Researcher: The target is a bacterial XRE family transcriptional regulator: MKLYGYRGKSNISGLRIRQARVKRKFSQEDLAKKLQLIGLDITQKTISNIENGNRIVPDYELQFYAKVLQVGILWLLGMTDDKS

The starting nanobody, numbered sequentially along the chain, is: QVQLVESGGGPVEAGGSLRLSCAASGRTSSILFMAWFRQAPGKEREFLSVLNVRTGYASIADSVKGRFTMSRDPAKITVYLQMNGLKPEDTAVYYCAAMNNEEAVVDGDPKHVDDWGQGTQVTVSS

Predicted starting complex, target first:
């Protein structure tokens, strides 16, 4: 079954994940390694697909992105402009 | 309280290898990560590597990538640093560290370390 996204995207958090990663000067590979270190087994290729809006971001993954990128989950979801 | 005991340091010729060990004892159930740092004379402590004690996943600093490897004994809270291709600039006191939270691994700041070992001297001669 093909998943319907919002405005042709499979996630809403990918844009802000990319913004936070670039701000911290992490490569996609750096982010993948840091995520693997804290227990999320994810590859650089998957990070690229998330950031481009081409891969679903399950809710349980958001806590890992928030921890590594040091941003709030509500900010990742675009629900606030406050990154905390 | 957690106690960390390093071993395996000593003199070594350039190009040689050493394997450092760090055994944790005491209230080890709170440990999430173990790490290696080093401090050369007159320098600040330098982060080298960190390992998730639950999964065994390790990350190595770029400055020593390809030469140093971190691993663990999955049966106990013991970690190792395998050091190959040693150079005189690797001369330092090597410290084992334990960390109880994920913040320490994100930024590598030694102030986030919860417990330090006493250190073991590595001296690389030419």
């Amino acid at each position: 079954m093909k998943l319907y996204g919002y405005r042709g995207k499979s996630n809403i958090s990918g844009l802000r994940i990319r913004q936070a990663r670039v701000k911290r000067k992490f490569s996609q590979e750096d982010l993948a390694k840091k995520l693997q270190l804290i227990g999320l087994d994810i590859t650089q290729k998957t990070i690229s697909n998330i950031e481009n809006g081409n891969r679903i971001v399950p809710d349980y993954e958001l806590q890992f992105y928030a921890k590594v990128l040091q941003v709030g989950i509500l900010w990742l979801l675009g629900m606030t402009d406050d990154k905390s | 309280q957690v106690q960390l005991v390093e071993s395996g340091g000593g003199p070594v010729e350039a190009g040689g290898s050493l394997r450092l060990s760090c055994a944790a004892s005491g209230r080890t159930s709170s440990i999430l990560f173990m790490a290696w740092f080093r401090q050369a004379p007159g320098k600040e402590r330098e982060f080298l590597s960190v390992l998730n004690v639950r999964t065994g996943y390790a990350s190595i600093a770029d400055s020593v990538k390809g030469r140093f490897t971190m691993s663990r004994d999955p049966a106990k809270i013991t970690v190792y640093l395998q050091m190959n291709g040693l150079k005189p600039e690797d001369t330092a006191v090597y410290y084992c560290a334990a960390m109880n939270n994920e913040e320490a691994v994100v930024d590598g700041d030694p102030k986030h370390v919860d417990d330090w070992g006493q250190g073991t001297q590595v001296t690389v001669s030419s």

Modeller: All structures and binding effects here are computational predictions, not experimental measurements.

Researcher: Is N100R predicted to strengthen or weaken binding?

Modeller: Neither; predicted binding stays about the same. Position 100 is in the binder's CDR3, where neither asparagine nor arginine makes steady contact with the target. The added charge seems to find no partner, and the starting design remains the reference.

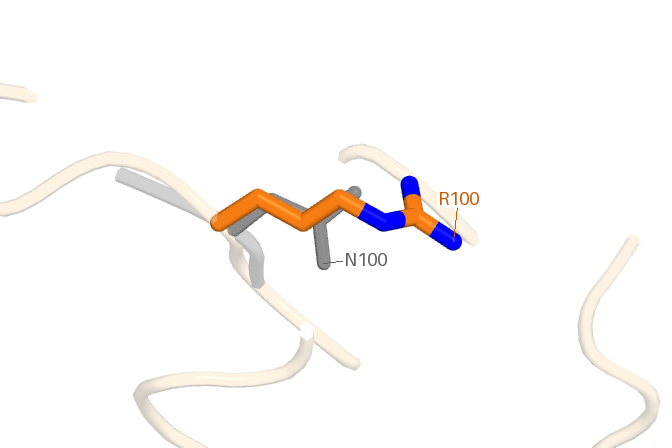
N100R, with no target residue near enough to draw; close-ups show the old side chain in gray, the new in orange and target residues in blue. Only one of the repeated predictions is pictured each time, with dashes for its possible hydrogen bonds; the description keeps to bonds found in a majority of the models.

Researcher: Is S59I bad news for binding?

Modeller: No, good news: predicted binding rises. Serine at this CDR2 position has no lasting contact, whereas isoleucine rests against the target's K33, K34 and L37. Its branched hydrocarbon probably suits both the leucine and the nonpolar stems of the lysines. The binder's Y57 also gains contact with target K33, and its E103 with target K67. This mutant becomes the reference.

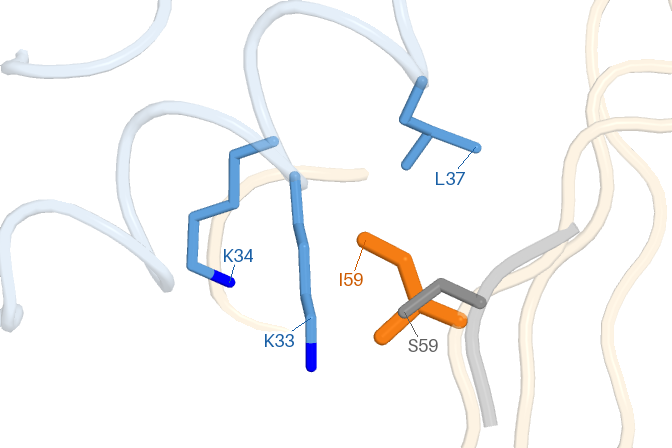
S59I with target residues K33, K34 and L37.

Researcher: Does I59W strengthen or weaken the complex?

Modeller: It is predicted to weaken it. Tryptophan still meets the target's K33 and K34 but loses L37. The broad, rigid ring apparently cannot settle against that leucine as isoleucine does, so I59 stays.

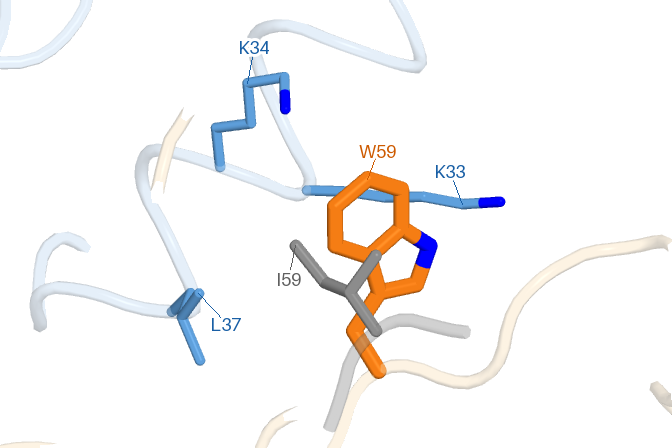
I59W with target residues K33, K34 and L37.

Researcher: Is Y57F tolerated without loss of affinity?

Modeller: Yes, with predicted affinity about unchanged. In CDR2, phenylalanine lies against the target's K33, Q36 and L37 just as tyrosine does, suggesting that the ring matters more than the hydroxyl. The binder's E103 loses touch with target K67, at no evident cost. The reference keeps Y57.

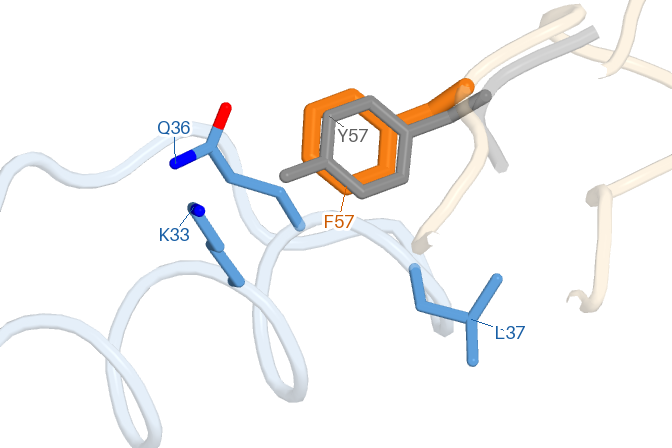
Y57F with target residues K33, Q36 and L37.

Researcher: Is the N52F mutant a weaker or stronger partner for the target?

Modeller: Far weaker, the predictions suggest. The binder's N52, in CDR2, hydrogen-bonds to the backbone of target L37. Phenylalanine cannot make that bond and needs more room, so lost bonding, crowding or both may be responsible. The mutant has no reliably predicted binding arrangement, leaving its contacts unknown. N52 stays.

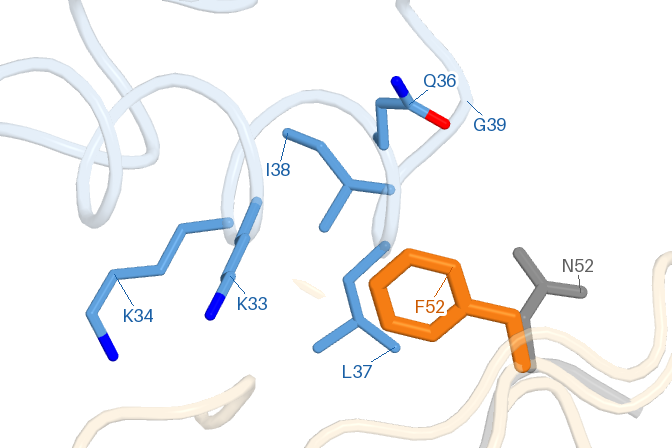
N52F laid onto the reference's pose, with target residues K33, K34, Q36, L37, I38 and G39.

Researcher: I'm deciding whether to order F33Y. Does it bind better or worse than the reference?

Modeller: Neither, it is expected to bind about the same. This CDR1 ring covers the target's L37 and I38 with or without the hydroxyl, which seems to add nothing on such a nonpolar patch. The contact between binder E103 and target K67 drops out here too. F33 is retained.

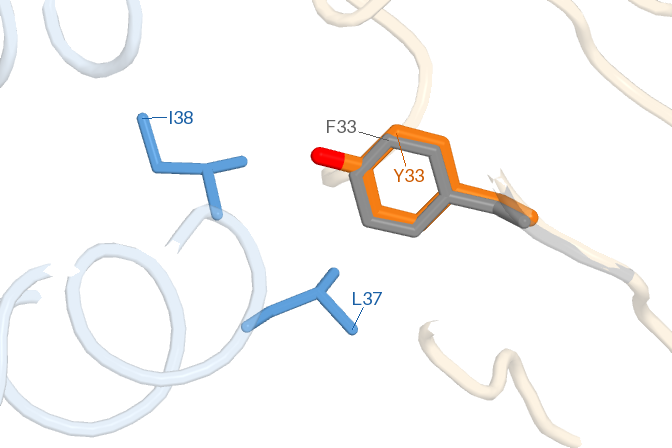
F33Y with target residues L37 and I38.

Researcher: Is G108Y predicted to strengthen or weaken binding?

Modeller: Predicted to strengthen it. Glycine at this CDR3 position has no side chain and no steady contact, while tyrosine hydrogen-bonds to the target's K34. The gain comes despite binder E103 slipping away from target K67. The new bond may help, though replacing glycine could also steady the loop. G108Y joins S59I in the reference.

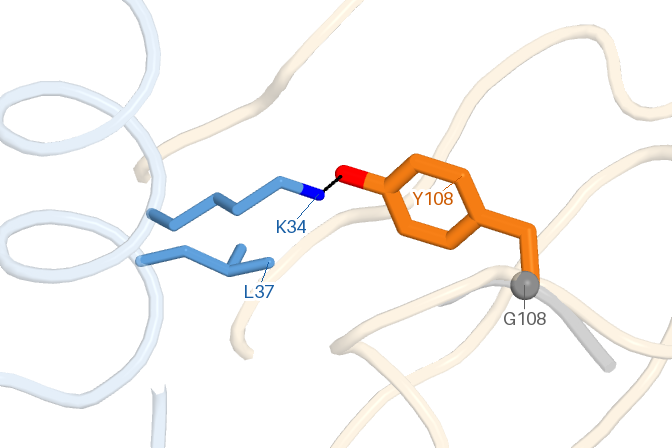
G108Y with target residues K34 and L37.

Researcher: Does Y108L hurt binding?

Modeller: No, the prediction is neutral. Leucine gives up the hydrogen bond and only grazes the target's K34, so that bond is unlikely to be the whole explanation for tyrosine's advantage over glycine. Having a sizeable side chain, or a less flexible backbone, would fit both results. Y108 stays.

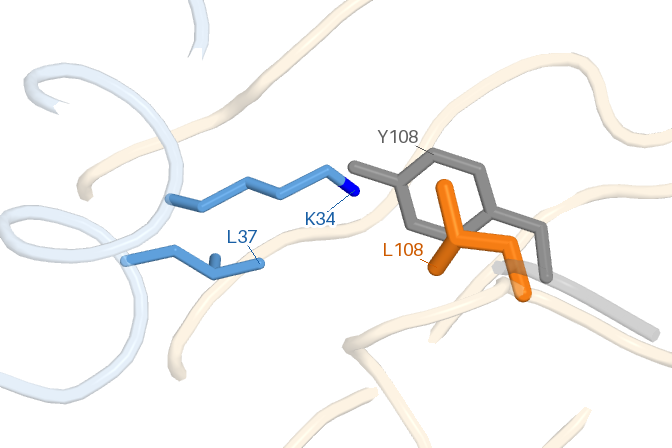
Y108L with target residues K34 and L37.

Researcher: What does M99Y do to the complex?

Modeller: It strengthens the modelled complex. Neither methionine nor tyrosine at this CDR3 position is in steady contact with the target, but other parts of the loop engage: binder E103 regains target K67, and binder D107 forms a salt bridge with target R24. The effect looks indirect, perhaps because the ring supports a loop shape that brings these acidic residues to their basic partners. The reference now carries S59I+M99Y+G108Y.

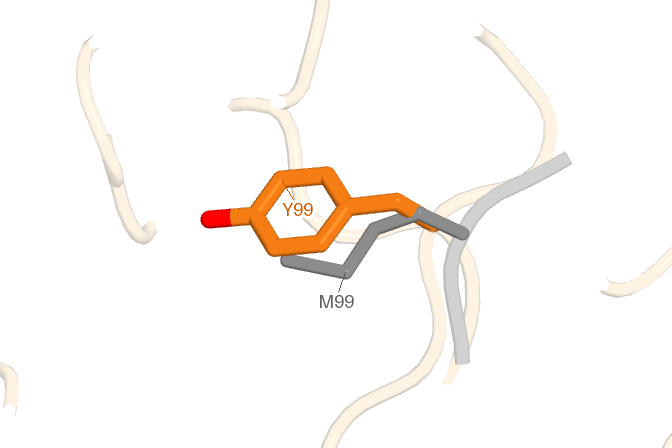
M99Y, with no target residue near enough to draw.

Researcher: Can the binder take V105I without losing affinity?

Modeller: No, predicted affinity falls. Valine and isoleucine at this CDR3 position both sit against the target's L37, so the contacts alone don't explain the drop. The space may be too snug for an extra carbon. The reference keeps V105.

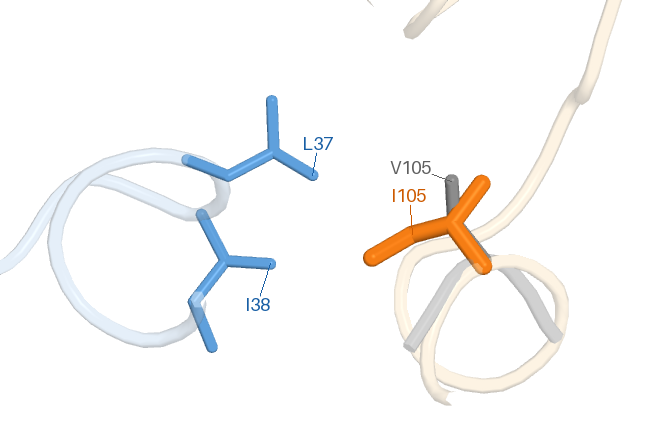
V105I with target residues L37 and I38.

Researcher: Does Y57R make a weaker or stronger partner?

Modeller: Weaker, it appears from the prediction. In the current reference, Y57 lies against the target's Q36 and L37. Arginine still touches Q36, hydrogen-bonds to it and forms a salt bridge with target D41, but it leaves L37. The new polar interactions, which must compete with water, apparently don't repay the lost nonpolar contact. Y57 stays.

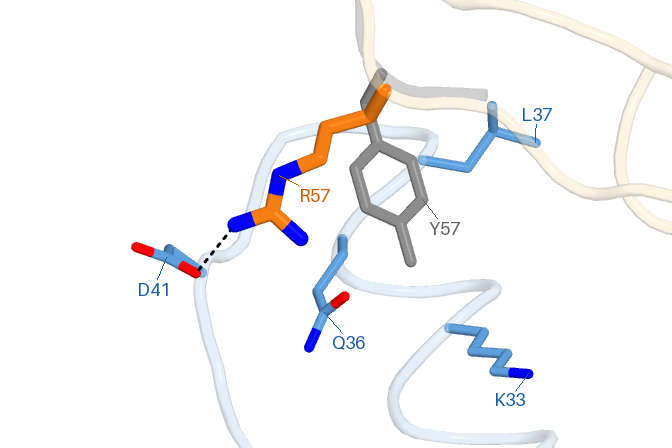
Y57R with target residues K33, Q36, L37 and D41.

Researcher: If I order Y57N, should I expect better or worse binding than the reference?

Modeller: Worse; computed binding drops. The short, polar asparagine keeps target Q36 but loses L37, and a contact gained between binder I59 and target K34 doesn't compensate. As with arginine, uncovering the leucine is a plausible cause. The substitution is not kept.

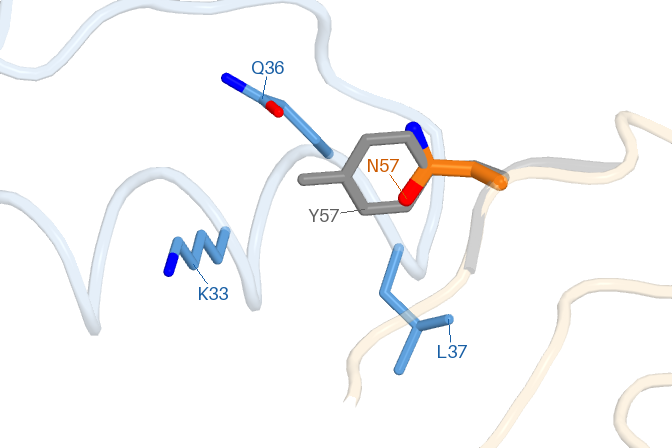
Y57N with target residues K33, Q36 and L37.

Researcher: Is Y57W predicted to strengthen or weaken binding?

Modeller: Predicted to weaken it. Tryptophan touches both Q36 and L37 on the target, as tyrosine does, so reaching the leucine is not sufficient. The contacts leave the loss unexplained, but since phenylalanine is tolerated, a six-membered ring may simply fit better than the larger indole. The reference is unchanged.

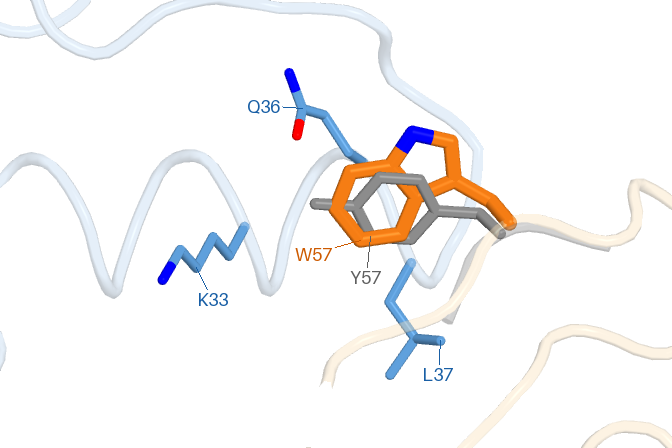
Y57W with target residues K33, Q36 and L37.

Researcher: Is V105L bad news?

Modeller: Yes, predicted binding suffers. Leucine still meets the target's L37, while binder E103 loses target K67. That contact disappears harmlessly in other mutants and survives in V105I, so it is a doubtful explanation. Isoleucine and leucine branch differently but are both larger than valine, which points to a size limit. V105 stays.

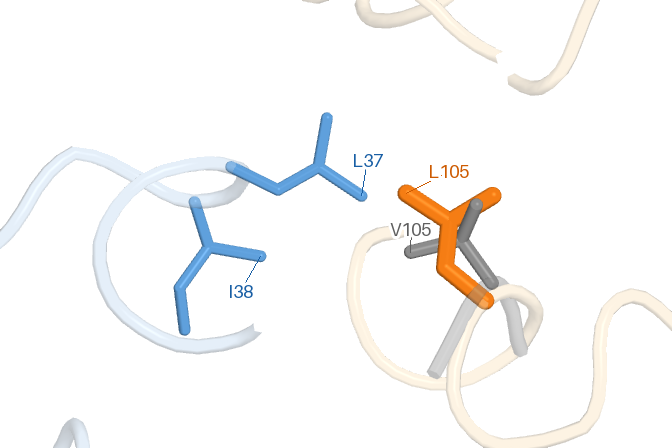
V105L with target residues L37 and I38.

Researcher: With Y99 and Y108 in place, does I59W strengthen or weaken the complex?

Modeller: It weakens the modelled complex by a large margin. In this reference, I59 touches the target's K33 and L37, and tryptophan keeps only K33. L37 is thus lost in both backgrounds, suggesting a poor fit that the CDR3 substitutions don't relieve. I59 is retained.

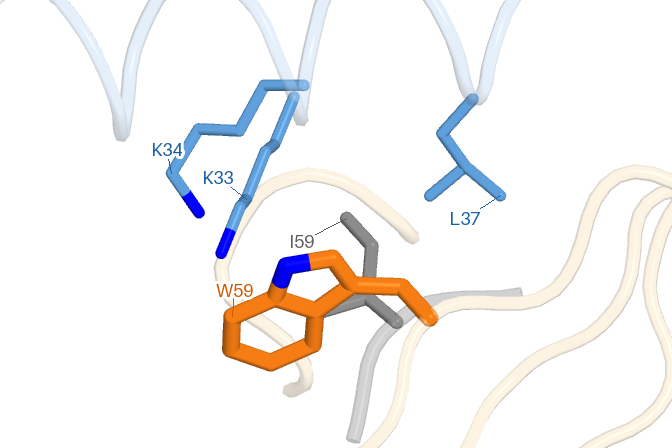
I59W in the binder carrying Y99 and Y108, with target residues K33, K34 and L37.

Researcher: Is the reversion I59S tolerated without loss of affinity?

Modeller: No, affinity is predicted to fall. Serine gives up the target's K33 and L37 and makes no steady contact in their place. Isoleucine therefore seems to contribute even alongside the CDR3 substitutions, and it stays.

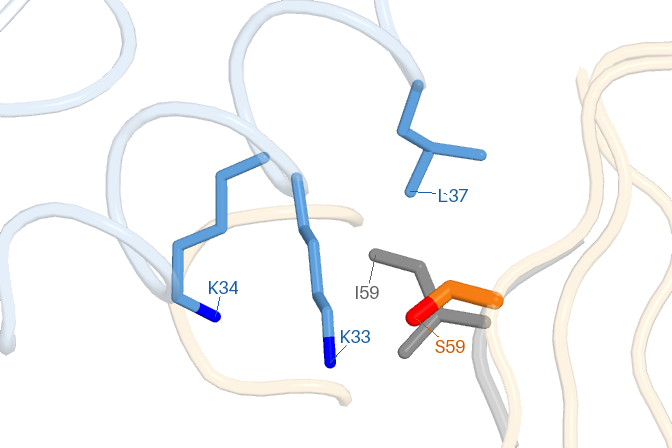
I59S with target residues K33, K34 and L37.

Researcher: Which design comes out best overall?

Modeller: S59I+M99Y+G108Y, which is predicted to bind far better than the starting nanobody and has a confidently modelled interface. Its sequence is: QVQLVESGGGPVEAGGSLRLSCAASGRTSSILFMAWFRQAPGKEREFLSVLNVRTGYAIIADSVKGRFTMSRDPAKITVYLQMNGLKPEDTAVYYCAAYNNEEAVVDYDPKHVDDWGQGTQVTVSS

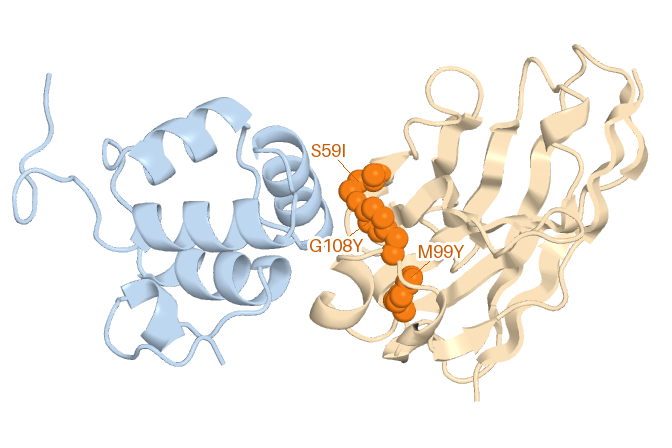
The whole final complex, with the target in pale blue, the binder in pale orange and the side chains changed by S59I+M99Y+G108Y as orange spheres.

Researcher: What does this target want from a binder?

Modeller: The predictions favor closely fitted nonpolar side chains around the target's helical L37 and neighbouring I38. The binder supplies them through F33, V50, Y57, I59 and V105. Position 33 accepts phenylalanine or tyrosine, as does 57, while 59 does best with isoleucine and 105 with valine among the residues tried. They also favor keeping the small, polar N52, which bonds to the backbone of target L37.

Around that core, CDR3 offers acidic residues to the target's basic ones: binder E102 and E103 meet K67, and D107 pairs with R24. Binder V106 makes a backbone hydrogen bond to target K34 and rests on V68. These positions are not varied, so their individual worth is unknown. Tyrosine is favored at binder position 99, probably for shaping the loop, and tyrosine or leucine over glycine at 108.

The predictions argue against phenylalanine at 52, tryptophan at 57 or 59, and enlarging V105 to isoleucine or leucine. They also disfavor trading contact with target L37 for polar side chains at 57 or 59, even when a new salt bridge comes with the trade.